Substitutions in an antibody Fv modelled against a YopX domain protein

The target is the YopX protein domain-containing protein of Acrobeloides nanus.

Target sequence (residues cited without a prefix): MIQIQYRPGCTKDGKNFKEGEVYRVEHLIYKCENDFMFPQGCYTTDGNDIKIGQKVMDYDKNSIYECFGANLKIGYNEKYCGRFHPCEDFPEEEKKKFKPQHHYRVYSEAIINP

Starting Fv (heavy chain H: and light chain L:, each numbered sequentially): VH: QVQLQQPGTDLVKPGASVKLSCKASGYTFNKRYMHWVKQRPGQGLEWIGNIRPKRGYRNQNEKFKNKATLTVDKSSSTAYMHLSSLTSEDSAVYYCAILYRSLDYWGQGTTLTVSS VL: DIVMTQSQKFMSTSVGDRVSVTCKASQNIDDDLAWYQQKPGQSPKALIYSASSRFSGVPDRFTGSGSGTDFTLTISDVQSEDLTEYFCEQDYSPRQTFGGGTKLEIK

Folding the sequences together gives this model.
Amino acid sequence: MIQIQYRPGCTKDGKNFKEGEVYRVEHLIYKCENDFMFPQGCYTTDGNDIKIGQKVMDYDKNSIYECFGANLKIGYNEKYCGRFHPCEDFPEEEKKKFKPQHHYRVYSEAIINP
Amino acid sequence: QVQLQQPGTDLVKPGASVKLSCKASGYTFNKRYMHWVKQRPGQGLEWIGNIRPKRGYRNQNEKFKNKATLTVDKSSSTAYMHLSSLTSEDSAVYYCAILYRSLDYWGQGTTLTVSS
Amino acid sequence: DIVMTQSQKFMSTSVGDRVSVTCKASQNIDDDLAWYQQKPGQSPKALIYSASSRFSGVPDRFTGSGSGTDFTLTISDVQSEDLTEYFCEQDYSPRQTFGGGTKLEIK
């Protein structure tokens, strides 16, 4: 009878991680849970965390940040609004889309699916 | 009516520092990026940087990081550019500019002459 | 930084002609490009934003085109007041850059 041995921890990008350990790389955030590196979110160049499904408008930097994901993949996008279409001049209806309270809870719980 | 007022000329000695001003009126000063542009005689336009007055956030051309410092005085709606360790290469016209309601506004420019 | 190249520093033309000024970006900048006109002794004046949109008060004879890396400012029916200098500027990056300029001269 072949016995399957549990091997604690995760490996990603040639690095080893313990259960619960967080790995921040190239604007992406992962966490080691049950030997699998699960996407958790993104971070901006300033180190601010953004949740999966969240869009942020930064009026000082005149930029939009987005953390998006599906099927255990995550992505980060940063777009400069530009001098001639500054973020400040977006319609108020569009600006409201950049503060999602509900997305944090939903995406966090739905990401676990290989 | 949007206006950006700059002094017409300034004459300074090498090695000194100067603080160029751009007094703004006719729009919401705190939320608009103030841009600064350099133009040496007979040369093209060179972007120096910008500042959003509300919290003083800056973007700056790397070539000017040790040359130019952008600040604002919100109470007087005035933007400033401090130039340090002046040399003849700093002799130029310096413009301030904004965009407001899809229109581009420029100051008249300050002609800075660095000479002994 | 994104380099903006205007390959011709000078271009000769005549009143009534059609002339095209070109600008090339060192990387994709989508349509985030502006064109400026500058007459001697004056501040720059924006003509075009977002590659092809005219600013208010800019005559219809000024047309912008292009996207990605290659952009063109076309002046149809050139007038004597158009014989001056033109600059492109990318608006894709927070660290903005100008092209070197193109002066239109009488032929």
């Amino acid at each position: 009878m072949i016995q399957i041995q549990y091997r604690p921890g995760c490996t990603k990008d040639g690095k080893n991680f313990k259960e619960g350990e967080v790995y921040r790389v190239e604007h992406l955030i992962y966490k080691c849970e049950n030997d699998f590196m699960f996407p958790q979110g993104c971070y901006t160049t300033d180190g601010n965390d953004i949740k999966i499904g969240q869009k942020v408008m930064d009026y000082d930097k005149n930029s939009i940040y987005e953390c998006f994901g599906a099927n255990l993949k995550i992505g980060y996008n940063e777009k400069y609004c530009g001098r001639f279409h500054p973020c400040e001049d977006f319609p108020e209806e569009e600006k409201k889309k950049f503060k999602p309270q509900h997305h944090y809870r939903v995406y966090s719980e739905a990401i676990i699916n290989p | 009516q949007v206006q950006l007022q700059q002094p017409g000329t300034d004459l300074v000695k090498p090695g000194a520092s100067v603080k160029l001003s751009c007094k703004a009126s006719g729009y919401t000063f705190n939320k608009r990026y103030m841009h600064w542009v350099k133009q040496r005689p007979g040369q093209g336009l060179e972007w120096i940087g910008n500042i959003r007055p509300k919290r003083g956030y800056r973007n700056q051309n790397e070539k000017f990081k040790n040359k130019a410092t952008l600040t604002v005085d919100k109470s007087s709606s005035t933007a400033y550019m401090h130039l340090s360790s002046l040399t003849s290469e700093d002799s130029a016209v310096y413009y301030c500019a904004i965009l407001y309601r899809s229109l581009d506004y420029w100051g008249q420019g300050t002609t800075l002459t660095v000479s002994s | 930084d994104i380099v903006m190249t205007q390959s011709q520093k000078f271009m000769s033309t005549s009143v009534g002609d059609r002339v095209s000024v070109t600008c090339k970006a060192s990387q994709n900048i989508d349509d985030d490009l502006a064109w400026y006109q500058q007459k001697p002794g004056q501040s720059p004046k924006a003509l075009i934003y977002s590659a092809s949109s005219r600013f208010s008060g800019v005559p219809d004879r000024f047309t912008g085109s292009g996207s990605g890396t290659d952009f063109t400012l076309t002046i149809s029916d050139v007038q004597s007041e158009d014989l001056t200098e033109y600059f492109c500027e990318q608006d894709y990056s927070p660290r903005q850059t100008f092209g070197g300029g193109t002066k239109l001269e009488i032929k």

All structures are predictions, and every effect on binding is computed from their interfaces rather than measured.

Round 1. The starting Fv, the first template, receives H:L99V and H:S102R in CDR-H3 and L:Q96L in CDR-L3. H:L99 rests against F84, H:S102 has no consistent partner, and L:Q96 grazes Y80 and R83. The variant is expected to enhance affinity and becomes the template. H:V99 meets both R83 and F84, and H:R102 lies against H85 and hydrogen-bonds to it. L:L96 remains peripheral, while L:D91 loses contact with F84. Wider coverage of the R83–H85 loop may explain the gain, though no substitution is tested alone.

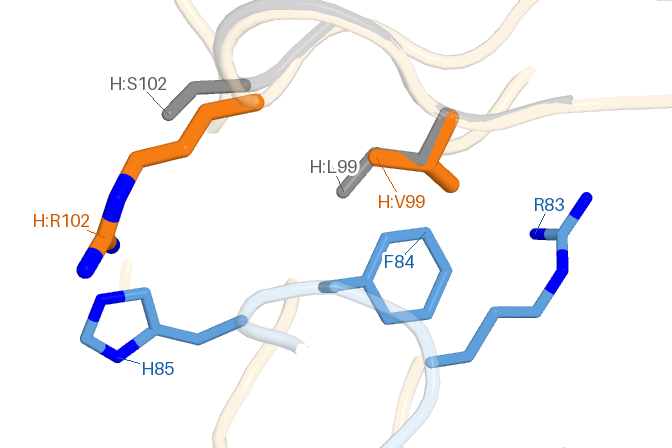
H:L99V and H:S102R near R83, F84 and H85, with the old binder laid onto the new pose; old side chains are gray, new ones orange and target residues blue. In every panel, a dashed line is a polar contact in that particular model; the description keeps to bonds found in a majority of the models.

Round 2. L:N28L changes a CDR-L1 residue with no lasting target contact, and L:Y92F removes the hydroxyl from a CDR-L3 ring that brushes Y80. Predicted binding is essentially unchanged, so the template stays. L:L28 finds no partner and L:F92 only skims K79 and Y80, suggesting that both sites are too marginal for added hydrophobicity to matter.

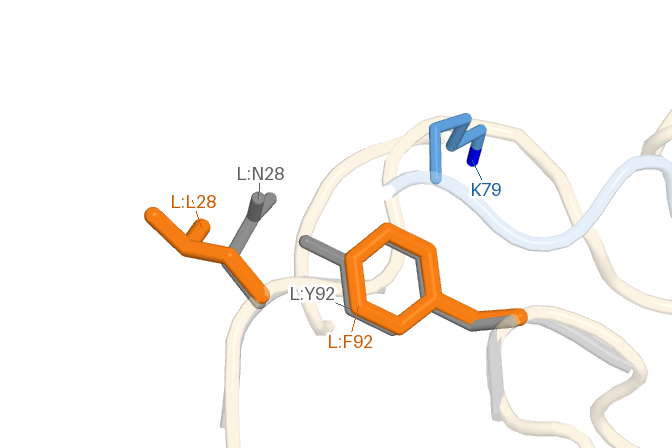
L:Y92F and L:N28L with K79, the old binder laid onto the new pose.

Round 3. L:Y49W enlarges a framework aromatic lying against F84, and L:E89Q neutralizes a CDR-L3 acid at the fringe of R83 and F84. The pair ranks level with the template and is not kept. L:W49 retains the F84 contact, while L:Q89 is only loosely near F84. Either ring appears adequate at L:49, and the charge of L:E89 seems dispensable.

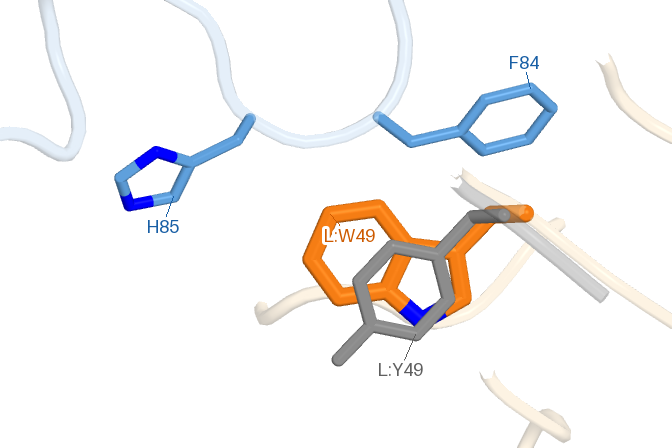
L:Y49W beside F84 and H85.

Round 4. H:R52V in CDR-H2 is combined with L:D32G in CDR-L1. H:R52 contacts Y59 and forms salt bridges with D60 and E88, and L:D32 pairs with K79. No clear change in affinity is predicted, and the template is retained. L:G32 loses its partner, but the pose shifts: H:V52 sits against D60, H:R55 reaches target residue H102, and H:N59 hydrogen-bonds to the D60 backbone. These contacts may offset the lost salt bridges.

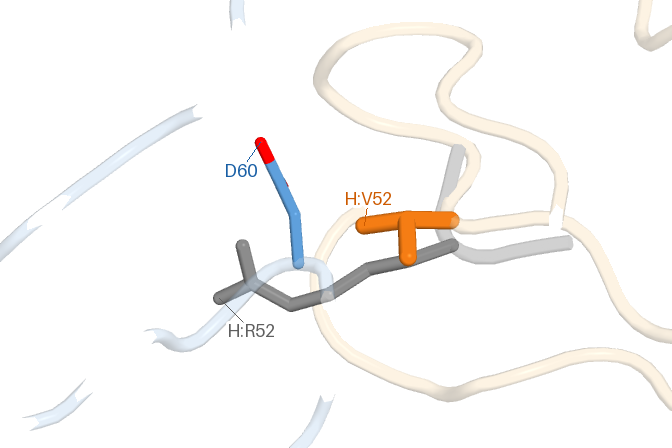
H:R52V near D60, with the old binder laid onto the new pose.

Round 5. H:Y33H alters a CDR-H1 residue that leans on N62, while L:R95P replaces a CDR-L3 residue with no regular target contact. Together they are predicted to stabilize the complex, and both are carried forward. H:H33 still meets N62 and hydrogen-bonds to the backbone of Y59 and D60, and H:N59 also bonds to the D60 backbone. The compact imidazole plausibly suits this main-chain edge. L:P95 makes no contact, although it could contribute by stiffening its loop.

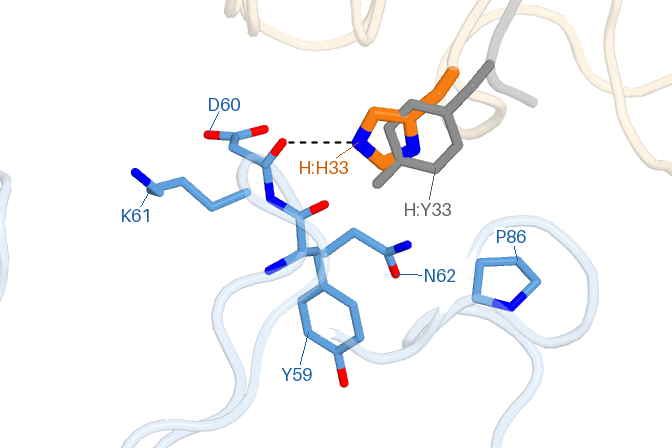
H:Y33H with Y59, D60, K61, N62 and P86.

Round 6. The substitutions are H:D104K in CDR-H3, L:D30K in CDR-L1 and L:P94Y in CDR-L3. H:D104 pairs with R83 and touches F84, L:D30 pairs with K79, and L:P94 rests on Y80. This combination is predicted to diminish binding sharply and is discarded. In a shifted pose, H:K104 still touches F84 but brings positive charge close to R83. L:K30 has no partner, L:D32 also loses its bridge to K79, and L:Y94 stays on Y80. Presenting lysines to a basic patch is a likely cause.

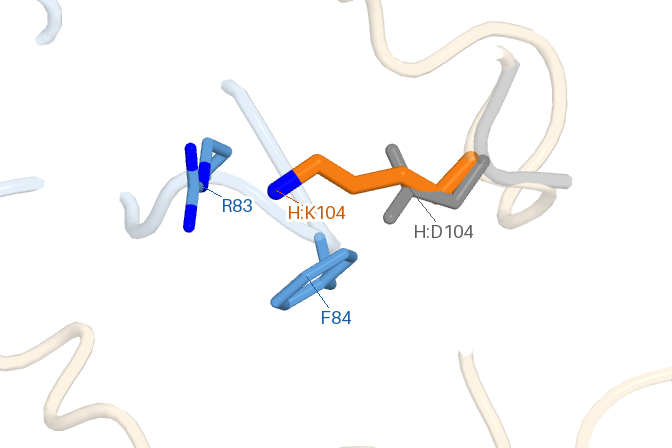
H:D104K beside R83 and F84, with the old binder laid onto the new pose.

Round 7. H:Y57D in CDR-H2 accompanies L:D91Y and L:L96V in CDR-L3. H:Y57 covers D60 and K61; L:D91 touches G82, R83 and F84 and hydrogen-bonds to the R83 backbone; L:L96 contacts R83. The variant ranks far worse, leaving the template in place. It cannot be positioned reliably on the target, so its contacts are unknown. An acid beside D60 could be repelled, and a tyrosine could crowd the G82–F84 loop.

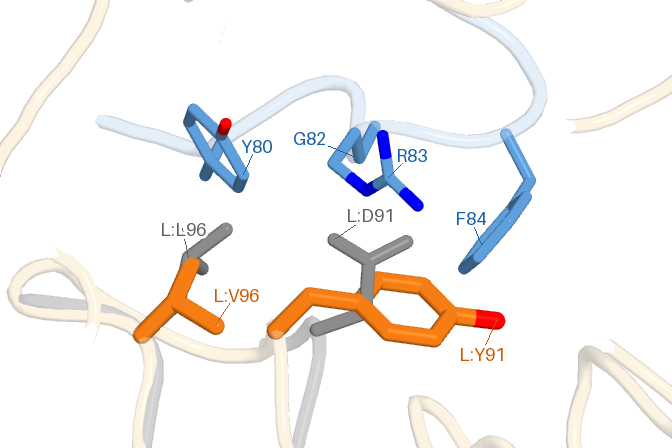
L:D91Y and L:L96V near Y80, G82, R83 and F84, with the variant laid onto the earlier design's pose.

Round 8. H:R52D and H:Y57F in CDR-H2 are tested with L:D30K. H:R52 touches Y59 and bridges D60 and E88, H:Y57 lies over D60 and K61, and L:D30 pairs with K79. A large reduction in affinity is expected, and none is adopted. The pose moves, with H:D52 close to the like-charged D60, H:F57 touching only D60, and L:K30 unpaired. H:K31 loses E88, and H:H33 loses its bond to the D60 backbone. Since valine at H:52 was tolerated in round 4, repulsion seems a better explanation than the absence of arginine, though L:D30K may contribute.

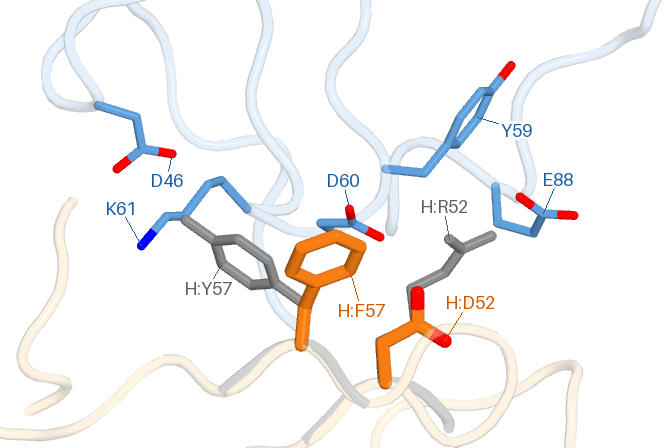
H:Y57F and H:R52D with D46, Y59, D60, K61 and E88.

Round 9. H:R32M replaces the CDR-H1 arginine that forms a salt bridge with D89, and L:E89V replaces an acid that just reaches F84. The pair is predicted to destabilize the complex severely and is set aside. Neither new side chain holds a contact. As the pose shifts, H:R101 gains a main-chain hydrogen bond with R83 and touches P86, but H:K31 leaves E88 and H:H33 leaves N62. Losing the attraction to D89 may release CDR-H1 from the acidic helix, although an effect of L:V89 cannot be excluded.

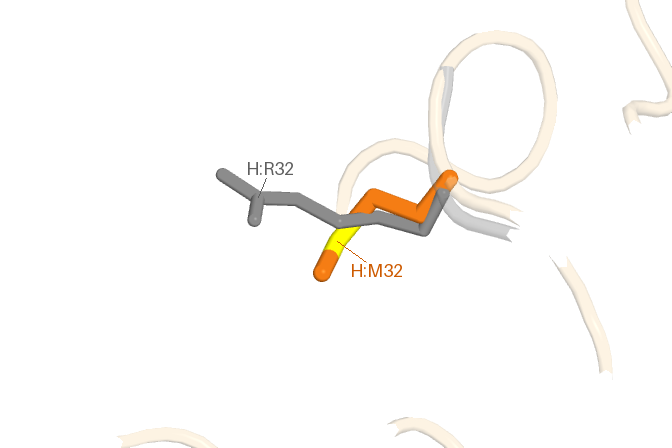
H:R32M, with the old binder laid onto the new pose and no target residue close enough to be drawn.

Round 10. H:V99Q puts an amide in place of the valine against R83 and F84, and L:D30S removes an acid paired with K79. The expected affinity holds steady, as does the template. H:Q99 keeps both contacts, while L:S30 makes none. The L:D30 bridge thus appears expendable, perhaps because L:D32 also serves K79.

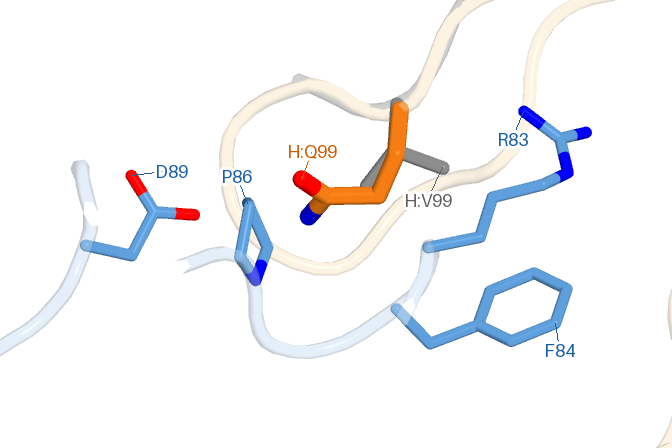
H:V99Q near R83, F84, P86 and D89, with the old binder laid onto the new pose.

Round 11. L:F55L changes a CDR-L2 ring that abuts F84, and L:P94A trims the proline on Y80. The ranking hardly moves, and neither is retained. L:L55 still meets F84, whereas L:A94 no longer holds Y80. Neither the aromatic ring nor the proline contact seems essential.

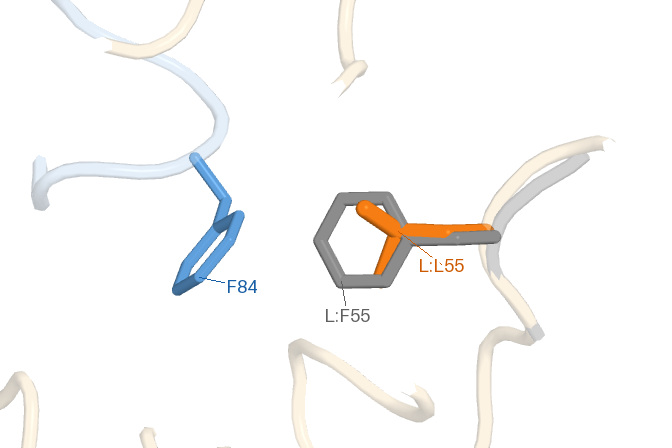
L:F55L beside F84, with the old binder laid onto the new pose.

Round 12. H:R55S and H:G56A in CDR-H2 are joined by L:F55A. H:R55 forms a salt bridge with D60, H:G56 has no settled contact, and L:F55 borders F84. The set is predicted to boost binding and forms the new template. H:S55 hydrogen-bonds to D60 and H:R52 now also presses against it, while neither alanine engages the target. The salt bridges from H:K31 to E88 and H:D104 to R83 disappear, as does the contact of H:H33 with N62. A small serine may let CDR-H2 fit D60 more closely, but with so much lost, the contacts do not fully explain the gain.

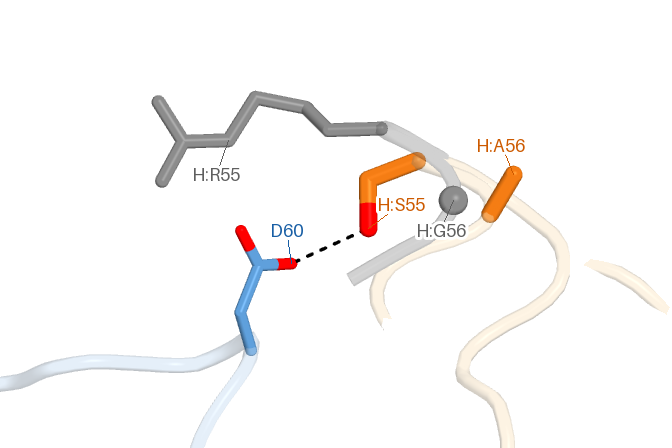
H:R55S and H:G56A near D60.

Round 13. H:Y57W enlarges the ring over D60 and K61, and H:V99I lengthens the side chain against R83 and F84. Predicted stability is much the same, so the template stands. Both residues keep their partners, and H:W57 also reaches target residue H103. These sites apparently accept extra bulk without profiting from it.

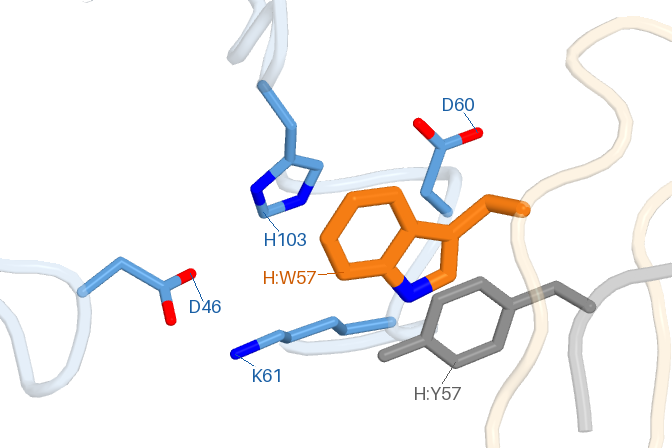
H:Y57W with target residues D46, D60, K61 and H103.

Round 14. H:R32N is combined with L:E89R and L:P94F. The template residues respectively pair with D89, graze R83 and rest on Y80. Affinity is expected to fall steeply, and the variant is dropped. No dependable binding pose emerges. Loss of the D89 salt bridge and a new positive charge near R83 are both plausible causes, and the larger ring at L:94 could add to them.

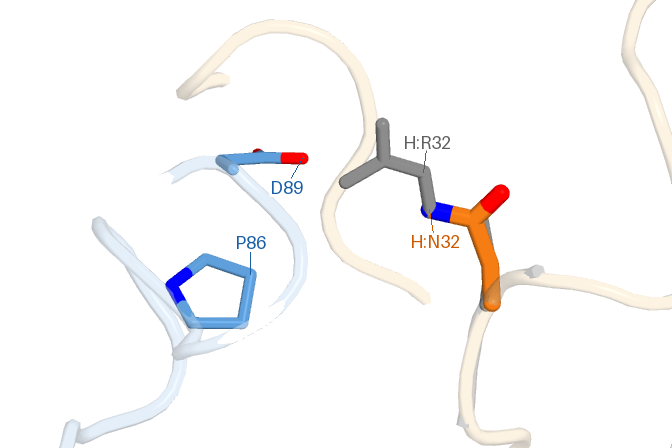
H:R32N near P86 and D89, with the variant laid onto the earlier design's pose.

Round 15. H:N59T in CDR-H2 is made alongside L:D91M and L:L96M. H:N59 hydrogen-bonds to the D60 backbone, L:D91 touches G82 and R83 and bonds to the R83 backbone, and L:L96 contacts Y80 and R83. This design ranks worse and is not pursued. H:T59 only brushes D60, L:M91 meets R83 and F84 without a hydrogen bond, and L:M96 keeps both partners. Nonpolar contact probably fails to replace the two bonds to the target's main chain.

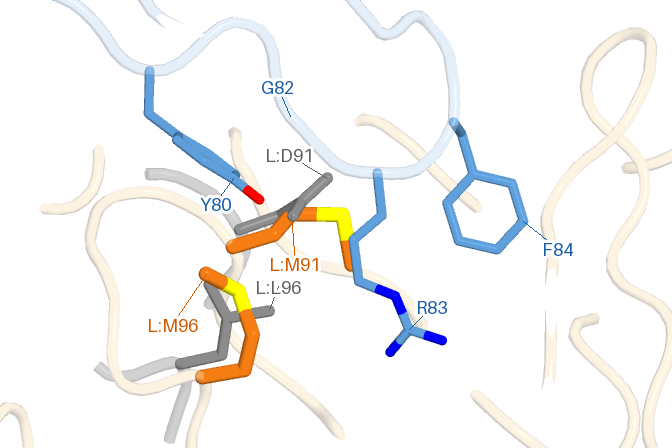
L:D91M and L:L96M with Y80, G82, R83 and F84.

Round 16. H:Y57N replaces the ring covering D60 and K61, and H:N59D converts the amide bonded to the D60 backbone into an acid. The pair is predicted to destabilize the complex greatly, and the template is kept. The modelled placement is too uncertain to assign contacts. Presumably the lost aromatic surface, a carboxylate near D60, or both, undermine the grip of CDR-H2.

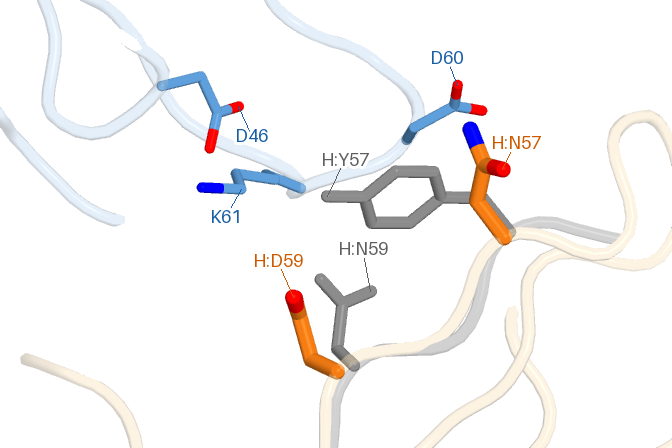
H:Y57N and H:N59D near D46, D60 and K61, with the variant laid onto the earlier design's pose.

Round 17. H:R32L, H:S55K and L:P94T replace residues that respectively pair with D89, hydrogen-bond to D60 and touch Y80. They are expected to reduce affinity and are not carried forward. H:L32 has no partner, H:K55 only skirts D60, and H:R52 sits less closely against D60; L:T94 keeps Y80. New contacts of H:H33 with N62 and L:Y49 with H85, and a hydrogen bond from H:Y57 to D46, evidently do not compensate. The missing D89 bridge is again a likely contributor.

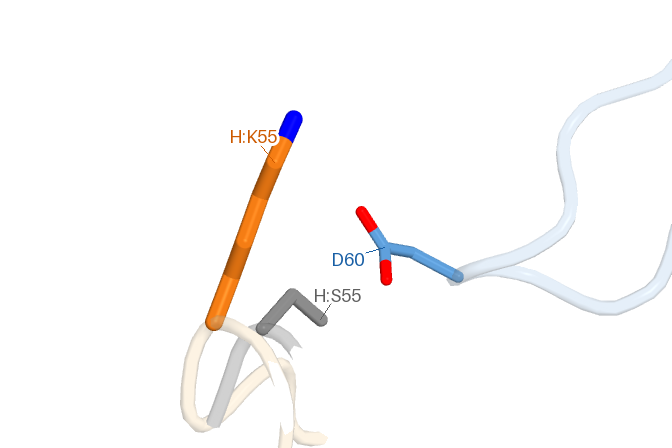
H:S55K beside D60.

Round 18. The substitutions are H:S55M, L:Y49D and L:L96E. H:S55 hydrogen-bonds to D60, L:Y49 lies against F84, and L:L96 contacts Y80 and R83. Binding is predicted to be comparable, and the template remains. H:M55 gives up the hydrogen bond, while L:D49 still touches F84. L:E96 forms a salt bridge with R83 and both touches and hydrogen-bonds to Y80; H:H33 regains N62, and L:Y36 meets F84. Gains around R83 may balance the loss at D60.

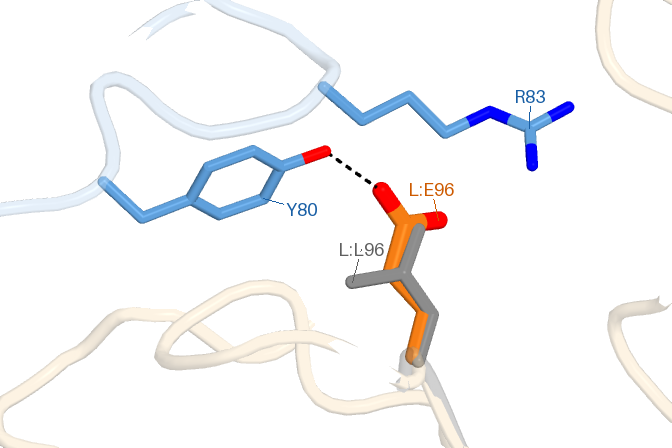
L:L96E with Y80 and R83, the old binder laid onto the new pose.

The best design is the round 12 template, carrying H:Y33H, H:R55S, H:G56A, H:L99V, H:S102R, L:F55A, L:R95P and L:Q96L. It ranks far better than the starting Fv, and its predicted interface is moderately confident.

Final Fv: VH: QVQLQQPGTDLVKPGASVKLSCKASGYTFNKRHMHWVKQRPGQGLEWIGNIRPKSAYRNQNEKFKNKATLTVDKSSSTAYMHLSSLTSEDSAVYYCAIVYRRLDYWGQGTTLTVSS VL: DIVMTQSQKFMSTSVGDRVSVTCKASQNIDDDLAWYQQKPGQSPKALIYSASSRASGVPDRFTGSGSGTDFTLTISDVQSEDLTEYFCEQDYSPPLTFGGGTKLEIK

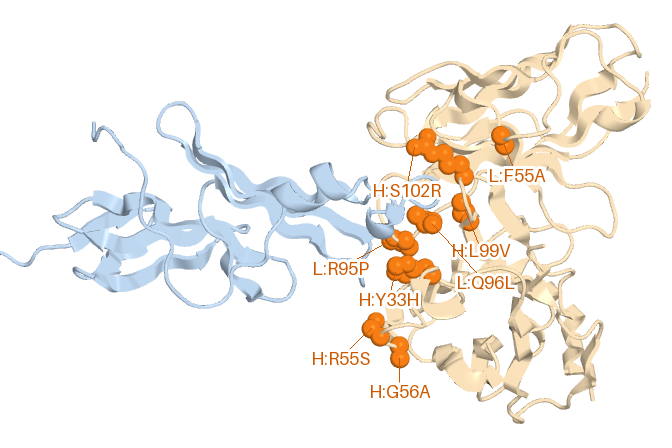
The final complex, with the target pale blue, the binder pale orange and side chains that differ from the start shown as orange spheres.

The predictions favor a binder that grips two target loops and matches the charges beside them, although all evidence comes from combined substitutions. Around Y59–K61, they favor neutral hydrogen-bonding side chains at H:33, H:55 and H:59 and an aromatic ring at H:57. The acidic helix at E88 and D89 is met by arginines at H:52 and H:32. The former can give way to valine in a shifted pose, whereas every variant lacking the latter ranks worse.

Along G82–H85, the preferred models use aspartate at L:91 to bond to the R83 backbone, a medium-sized uncharged residue at H:99 against R83 and F84, and arginine at H:102 against H85. Leucine or glutamate can serve Y80 and R83 from L:96, and L:49 and L:55 are permissive. K79 is met by acids at L:30 and L:32, though either can be lost in some combinations. The changes to avoid, on these predictions, are acids near D60, positive charges facing K79 or R83, small polar replacements for H:Y57, and bulkier hydrophobic residues at L:91.